# Shaping a nanobody against a response regulator domain

The target is a response regulatory domain-containing protein from candidate-phyla bacteria, and the sequence shown may be just one domain of it.

Target sequence: MPTGDGKGRRILVVDDEADIVNLLVEILTREGHQADTAPNGAAALTLVEGREYDLILCDLRMPVLDGPGFYRELQQRRPELVRRLVFITGDALSSSMAAFLSEAARPRLPKPFSVPEIREIVARALSEGQAEPS

Starting nanobody: EVQLVESGGGVVQPGGSLRLSCVASRINFEDYFMAWYRQTPGNQRDWLATILDDEYPAYADSVKGRFTVSRDNAKNTVYLQMNSLRPEDTALYYCRDTNTKYWGQGTLVTVSS

In silico complex, binder last:
Amino acid sequence: MPTGDGKGRRILVVDDEADIVNLLVEILTREGHQADTAPNGAAALTLVEGREYDLILCDLRMPVLDGPGFYRELQQRRPELVRRLVFITGDALSSSMAAFLSEAARPRLPKPFSVPEIREIVARALSEGQAEPS
Amino acid sequence: EVQLVESGGGVVQPGGSLRLSCVASRINFEDYFMAWYRQTPGNQRDWLATILDDEYPAYADSVKGRFTVSRDNAKNTVYLQMNSLRPEDTALYYCRDTNTKYWGQGTLVTVSS
Repeated sequence: MPTGDGKGRRILVVDDEADIVNLLVEILTREGHQADTAPNGAAALTLVEGREYDLILCDLRMPVLDGPGFYRELQQRRPELVRRLVFITGDALSSSMAAFLSEAARPRLPKPFSVPEIREIVARALSEGQAEPS
Repeated sequence: EVQLVESGGGVVQPGGSLRLSCVASRINFEDYFMAWYRQTPGNQRDWLATILDDEYPAYADSVKGRFTVSRDNAKNTVYLQMNSLRPEDTALYYCRDTNTKYWGQGTLVTVSS
């Protein structure tokens, strides 16, 4: 049964830094969303196999399985979820990370970010993730 | 280059209070998340609290209701107000921002009867 209203969405936050994760969870839950967390891409893959997510916020640099690794696994296993992926980026990007971001062409949330920036990118990404396939 | 200097630690009895300060030498301080961590010997650093602005502080369950994080952007300073201190709060306390690779020396809090 489709749900098109956008409120009460389930969002996965994938980042190994507790300070960022817990702040994002606080913001998302105050906005009426449910948030699950994973400390790396491998844990995130396990979660997406067991639960549907309307949006995935994923850091690039993480232990075990990083952002690009998670993206590649998602492309293979759950390609429909790639449209729900937004990357969180740090202040300095290597040439390989910059190339990855250009190729993946997913929205990104650069650090540092503000609460309005989080709200805006979440709203936009949720709208895009709900778009019907052509 | 970023430097973070914690201060305000000391010895206090159980039930007491302390206010920790962290001064950051950072351009555009107001744009960064600031966080507090603590560490006991032989253990990993534990996250305690994060703040971007006064509307969105986040806290670890172990300190929620007892600790309050705040910031003064004009002074490039973040604070941790610690109330109802317990012996298990004894630790070296560190501040951090989202982009630093570095930890300061920390400030020691000892809660003893």

Numbering runs sequentially along each chain and follows no antibody scheme. The site centres on a target helix carrying hydrophobic I20, L23 and I27, with acidic E17 and D19 at one end and R30 at the other. Alongside lie the target loop from K111 to S114 and a helix bearing V115 and R119.

Each candidate mutates the current lead, the best nanobody so far, and its mutations are carried forward only if it takes that place. However plausible, all structures and binding effects here are computed, not measured.

## The aromatic contacts and the acidic patch

Problem: What does F33L/Y56H/R96D do to the starting nanobody?

Solution: Computed binding goes down sharply, and no reliable pose emerges. In the lead, F33 in CDR1 rests on target I20, L23 and F113, Y56 in CDR2 hydrogen-bonds to target R119, and R96 in CDR3 forms salt bridges with target E17 and D19. An aspartate facing those acids is probably repelled, though any of the mutations may contribute.

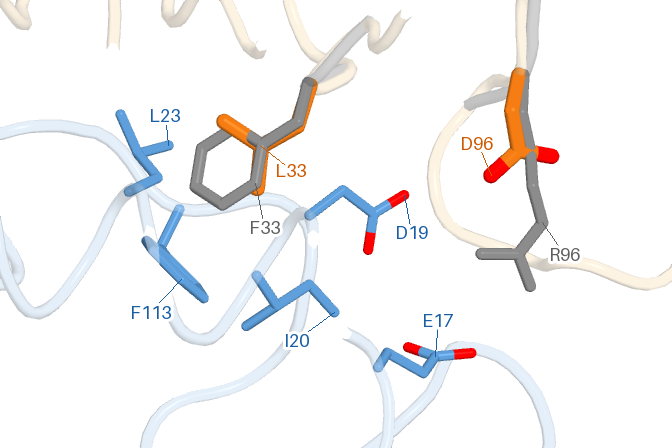
F33L/R96D overlaid on the lead's pose near target E17, D19, I20, L23 and F113, with old side chains gray, new ones orange and target residues blue. The close-ups each come from a single predicted structure, whose polar contacts are dashed; only those that persist from model to model count as bonds in the text.

Problem: How does D31N/Y32S in CDR1 fare?

Solution: Predicted binding is essentially unchanged, so the lead stays. N31 touches target P112 as D31 does, while S32 gives up the tyrosine's contact there. The binder's E55 also loses its backbone hydrogen bond to target R30. Neither lost contact appears essential.

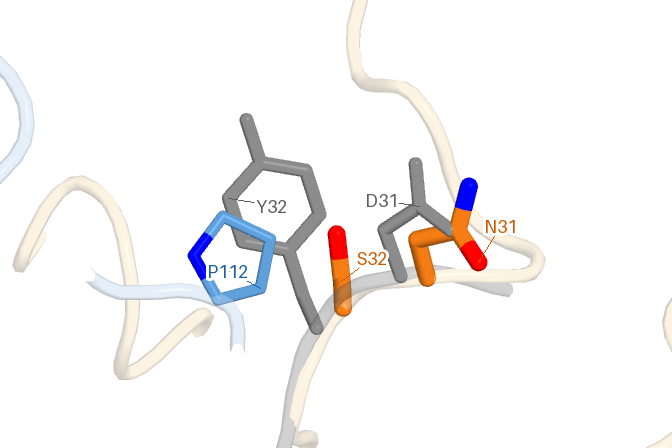
D31N/Y32S beside target P112.

Problem: What follows from F33W/T50Y/R96T?

Solution: The predicted loss is large, and the binder cannot be placed with confidence. Threonine lacks the charge that pairs R96 with the target's acids, and tyrosine may crowd the spot where T50 hydrogen-bonds to the backbone of target D19. The tryptophan's own effect is unknown.

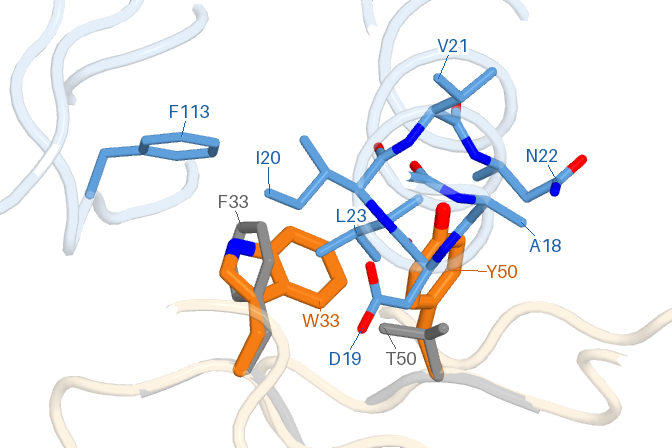
F33W/T50Y overlaid on the lead's pose near target D19, I20, L23 and F113.

## CDR2 and its neighbours

Problem: What about F33W/E55D/A58S?

Solution: This is predicted to impair binding severely, leaving the pose uncertain. In the lead, E55 reaches target R30 through its backbone and A58 lies against target N22. The mutations are chemically conservative, and the contacts do not explain the loss.

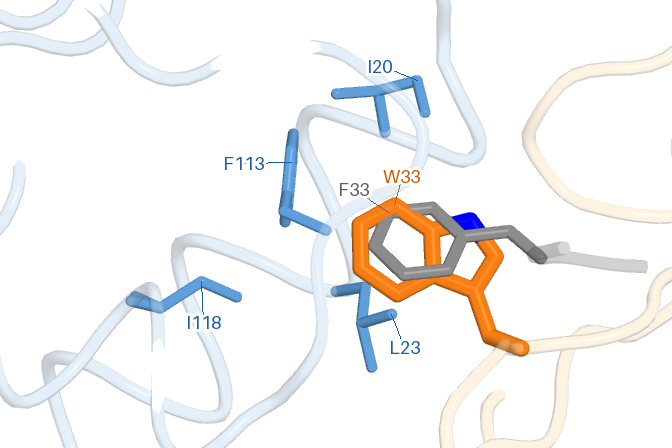
F33W among target I20, L23, F113 and I118.

Problem: How does the interface respond to L52Q/E55Q?

Solution: The modelled interface deteriorates badly, with no dependable pose. L52 only grazes target L23, F113, S114 and V115, but a polar amide may suit these largely hydrophobic surroundings poorly. Removing the charge of E55 near target R30 could also matter.

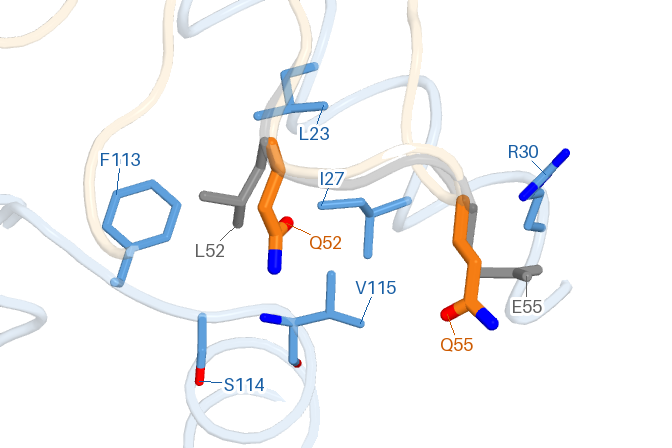
L52Q/E55Q overlaid on the lead's pose near target L23, R30, F113 and V115.

Problem: Which way does T50S/R96L move binding?

Solution: Computed binding falls steeply, and the binder's placement is unresolved. Serine keeps a hydroxyl that could still reach the backbone of target D19, whereas leucine cannot form salt bridges with target E17 and D19. R96L is thus the likelier cause, although it is not isolated.

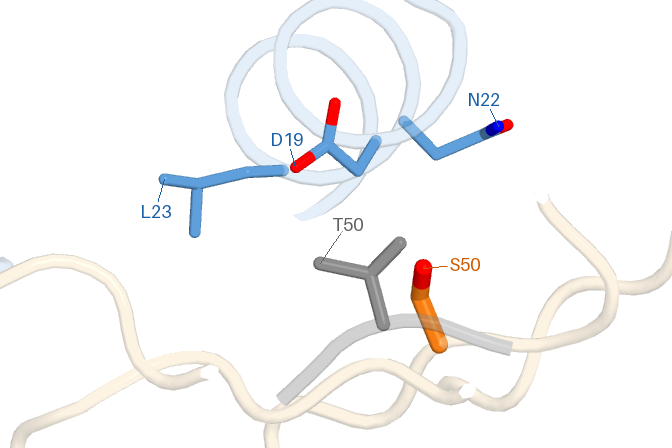
T50S beside target D19, N22 and L23.

Problem: What does Y56N do alone?

Solution: It brings a large predicted loss and no trustworthy pose. Y56 lies against target I27, R30 and V115 while hydrogen-bonding to R119. Short, polar asparagine probably cannot cover that surface.

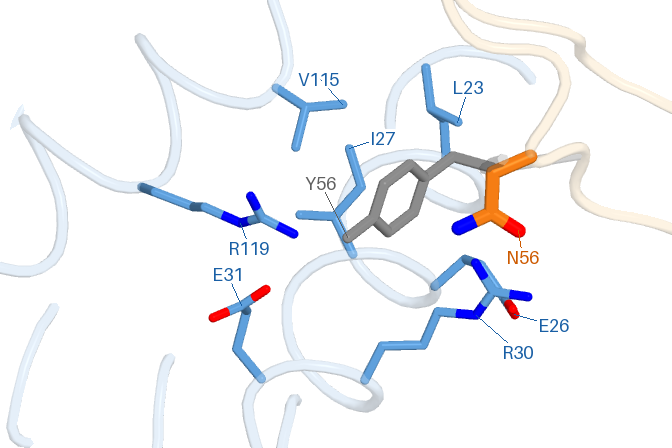
Y56N overlaid on the lead's pose near target I27, R30, V115 and R119.

## Around the rim

Problem: How does D53N/N99H, spanning CDR2 and CDR3, compare with the lead?

Solution: Computed binding goes down, though less drastically, and the pose is in doubt. D53 merely brushes target V115, and N99 target K111. Such faint contacts offer no clear explanation.

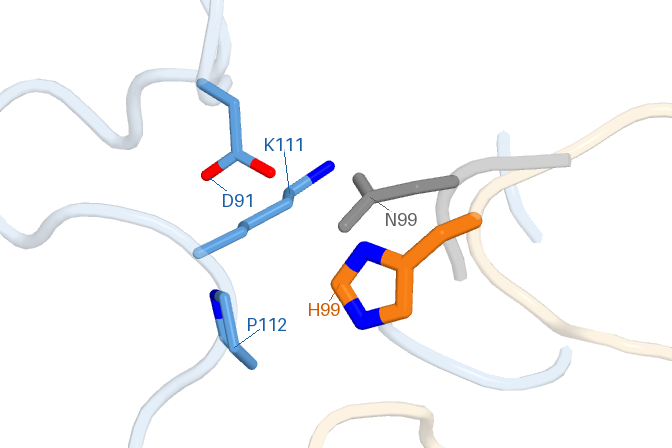
N99H near target D91, K111 and P112.

Problem: What is the effect of Y32L/Y56F/R96W?

Solution: Predicted binding drops heavily, without a settled pose. F56 keeps a ring but has no hydroxyl to offer target R119, and L32 alters the contact with target P112. Perhaps more costly, W96 offers neutral bulk to the acidic patch.

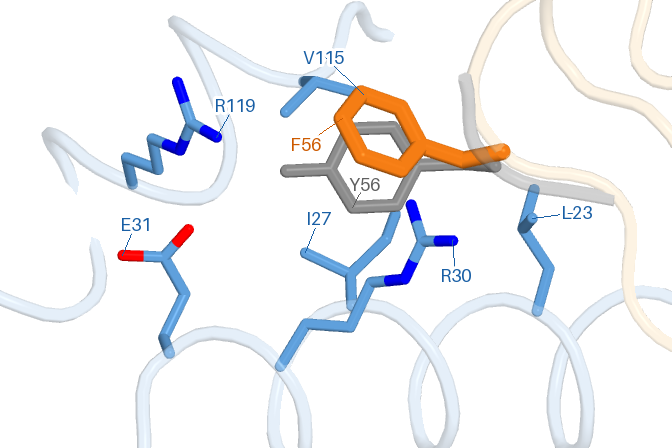
Y56F overlaid on the lead's pose near target I27, R30, V115 and R119.

Problem: What does P57K in CDR2 do alone?

Solution: It is predicted to improve binding, and this candidate becomes the current lead. P57 skims target E26, and K57 only skims target L23 and E26. Elsewhere, the binder's N99 gains a hydrogen bond to target D91. A positive charge near E26 or a backbone freed from proline might help, but the lysine's contacts leave the cause open.

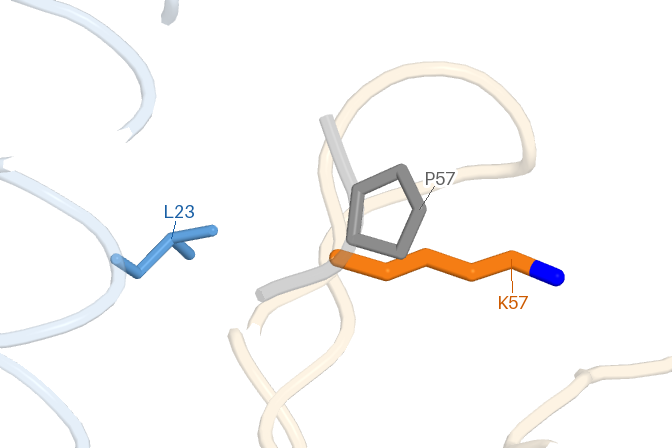
P57K beside target L23.

## CDR3 and the target's loops

Problem: With K57 in place, how does Y32F/T50L/N99L fare?

Solution: The modelled interface deteriorates greatly, yielding no reliable pose. Each mutation removes a polar group. Leucine side chains cannot reproduce the hydrogen bonds from T50 to target D19 or from N99 to target D91, which may account for some of the loss.

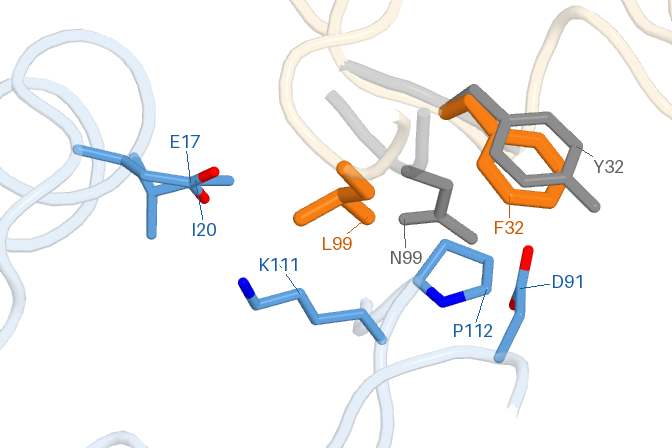
Y32F/N99L overlaid on the lead's pose near target I20, D91, K111 and P112.

Problem: What happens with R96Y/K101N, both in CDR3?

Solution: Computed binding goes far down. Y96 still touches target D19, but the arginine's salt bridges to E17 and D19 vanish. K101 also forms a salt bridge with target E17 in the lead, whereas N101 hardly reaches it, and N99 loses its bond to target D91. The acidic patch appears to need positive charge, for which packing is a poor substitute.

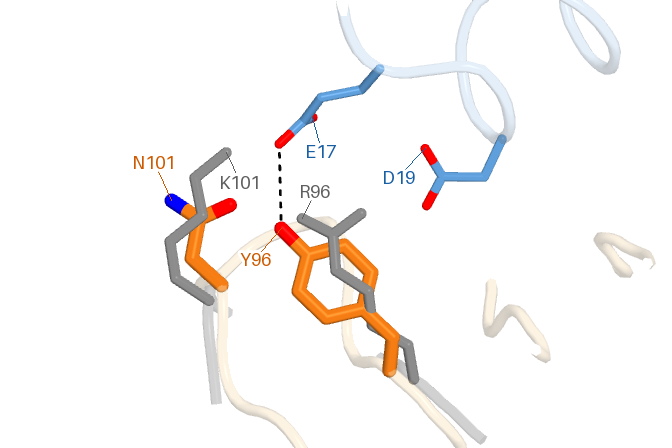
R96Y/K101N facing target E17 and D19.

Problem: Where does T50Y/R96Y/N99Q leave the design?

Solution: It suffers a large predicted loss and has no convincing pose. The replaced side chains all make polar contacts in the lead, involving target E17, D19 or D91. Lost charge at binder position 96 and crowding at 50 are plausible causes.

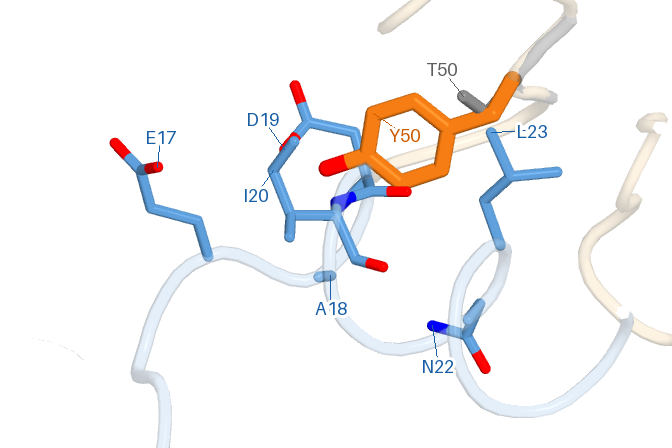
T50Y overlaid on the lead's pose near target D19, N22 and L23.

Problem: What comes of F33W/N99F?

Solution: The predicted gain is large, making this the current lead. W33 retains contact with target I20, L23 and F113 and extends to L24 and I27. F99 trades the hydrogen bond to target D91 for packing against I20, K111, P112 and F113, while the binder's T98 leaves target I20.

Together, the rings probably bury more hydrophobic surface. Because F33W also appears in earlier predicted losses, its value may depend on the accompanying mutations, and neither change can take sole credit.

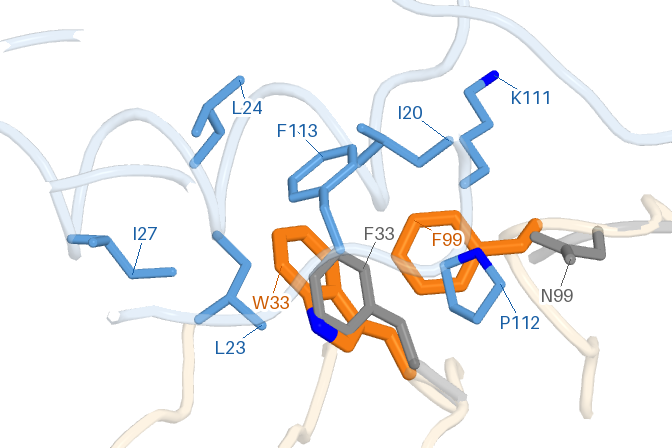
F33W/N99F with target I20, L23, L24, I27, K111, P112 and F113.

## The hydrophobic face of the helix

Problem: Building on W33, K57 and F99, what does L52A/Y56L/T98V do?

Solution: Computed binding goes up, and this candidate takes the lead. A52 settles against target L23, which L52 only grazes. L56 gives up target V115 and R119 but lies along L23, E26, I27 and R30, and V98 adds target I20 to its contact with D19.

The binder's D53 now touches target S114 and hydrogen-bonds to the backbone of V115, a residue that binder D54 also meets. Meanwhile W33 loses target L24, and E55 its bond to target R30. Smaller side chains may let CDR2 sit closer, though their separate effects are unknown.

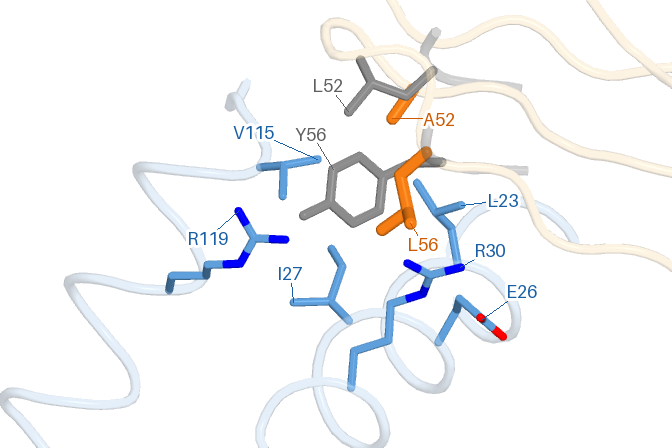
L52A/Y56L with target L23, E26, I27, R30, V115 and R119.

Problem: How does this lead respond to T50R/F99A?

Solution: The pair is predicted to impair binding greatly, and no clear pose remains. Alanine cannot span target I20, K111, P112 and F113 as F99 does. Arginine, despite its charge, may be too long for the place T50 occupies beside target D19.

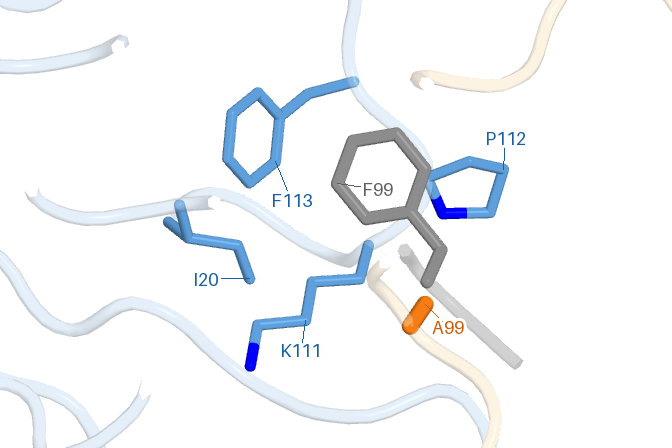
F99A overlaid on the lead's pose near target I20, K111, P112 and F113.

Problem: What results from T50L/L56V?

Solution: Predicted binding declines sharply. L50 touches target D19 and L23 but lacks the backbone hydrogen bond. V56 contacts target L23 and V115, giving up E26, I27 and R30. The binder's A35 and Y37 lose target D19, and W33 exchanges target I27 for I118. A new salt bridge from D54 to target R119 apparently cannot offset the reduced contact along the helix.

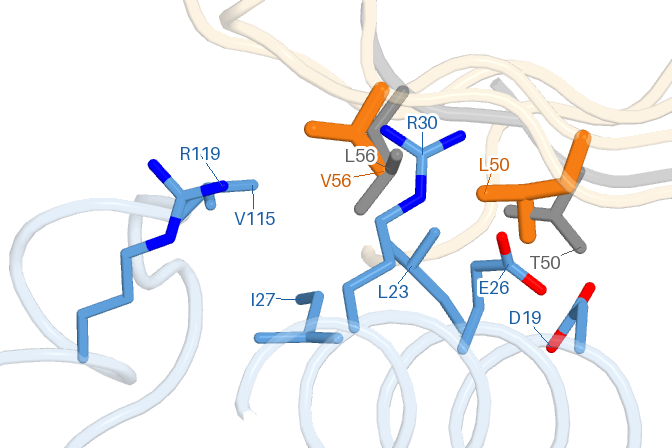
T50L/L56V with target D19, L23, E26, I27, R30 and V115.

Problem: How does W33M/A52I turn out?

Solution: The modelled interface deteriorates severely. M33 keeps target I20 and L23 but loses I27, F113 and V115. I52 adds target V115, and E55 regains its bond to target R30, yet D53 and D54 let go of target S114 and V115. Methionine probably covers too little surface, and isoleucine may prop CDR2 away.

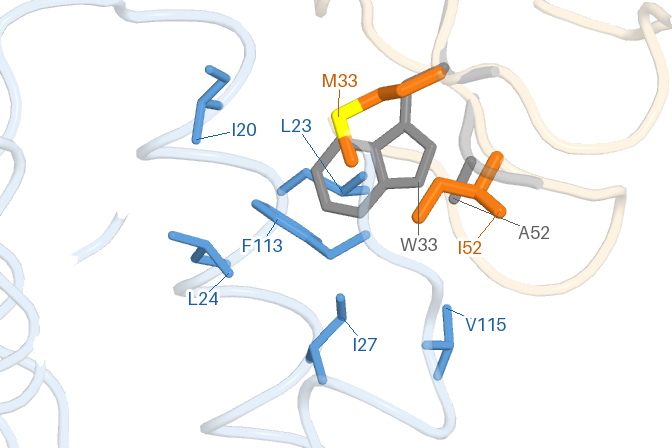
W33M/A52I with target I20, L23, I27, F113 and V115.

## The whole interface

The best design overall carries F33W/L52A/Y56L/P57K/T98V/N99F and is predicted to bind far better than the starting nanobody, with a confidently modelled interface.

Final nanobody: EVQLVESGGGVVQPGGSLRLSCVASRINFEDYWMAWYRQTPGNQRDWLATIADDELKAYADSVKGRFTVSRDNAKNTVYLQMNSLRPEDTALYYCRDVFTKYWGQGTLVTVSS

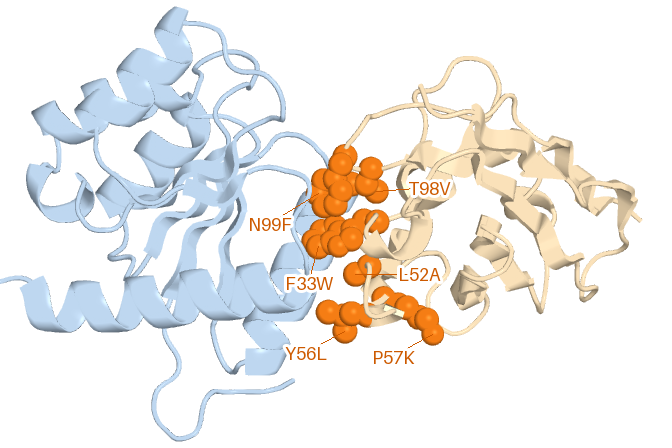
The final complex, with the target pale blue, the binder pale orange and side chains that differ from the start as orange spheres.

The predictions favor broad hydrophobic coverage of the target's helix and neighbouring loop. That means large aromatic side chains at binder positions 33 and 99, both meeting target I20 and F113, with leucine at 56 along the helix and valine at 98 beside target I20. A small residue at 52 accompanies closer contact of binder D53 and D54 with target V115. These preferences come from grouped mutations, and only lysine at 57 shows a predicted gain on its own.

At the acidic end, the predictions favor positive R96 and K101 facing target E17, with R96 also pairing with D19. They also favor a small hydroxyl-bearing T50 at the backbone of target D19, with framework Y37 and W47 packed nearby. Every candidate that replaces R96 or T50 has a large predicted loss, though always alongside other mutations. The changes to avoid, on this evidence, are removing that positive charge, adding bulk at binder position 50, shrinking the rings at 33 or 99, and placing a short or polar side chain at 56.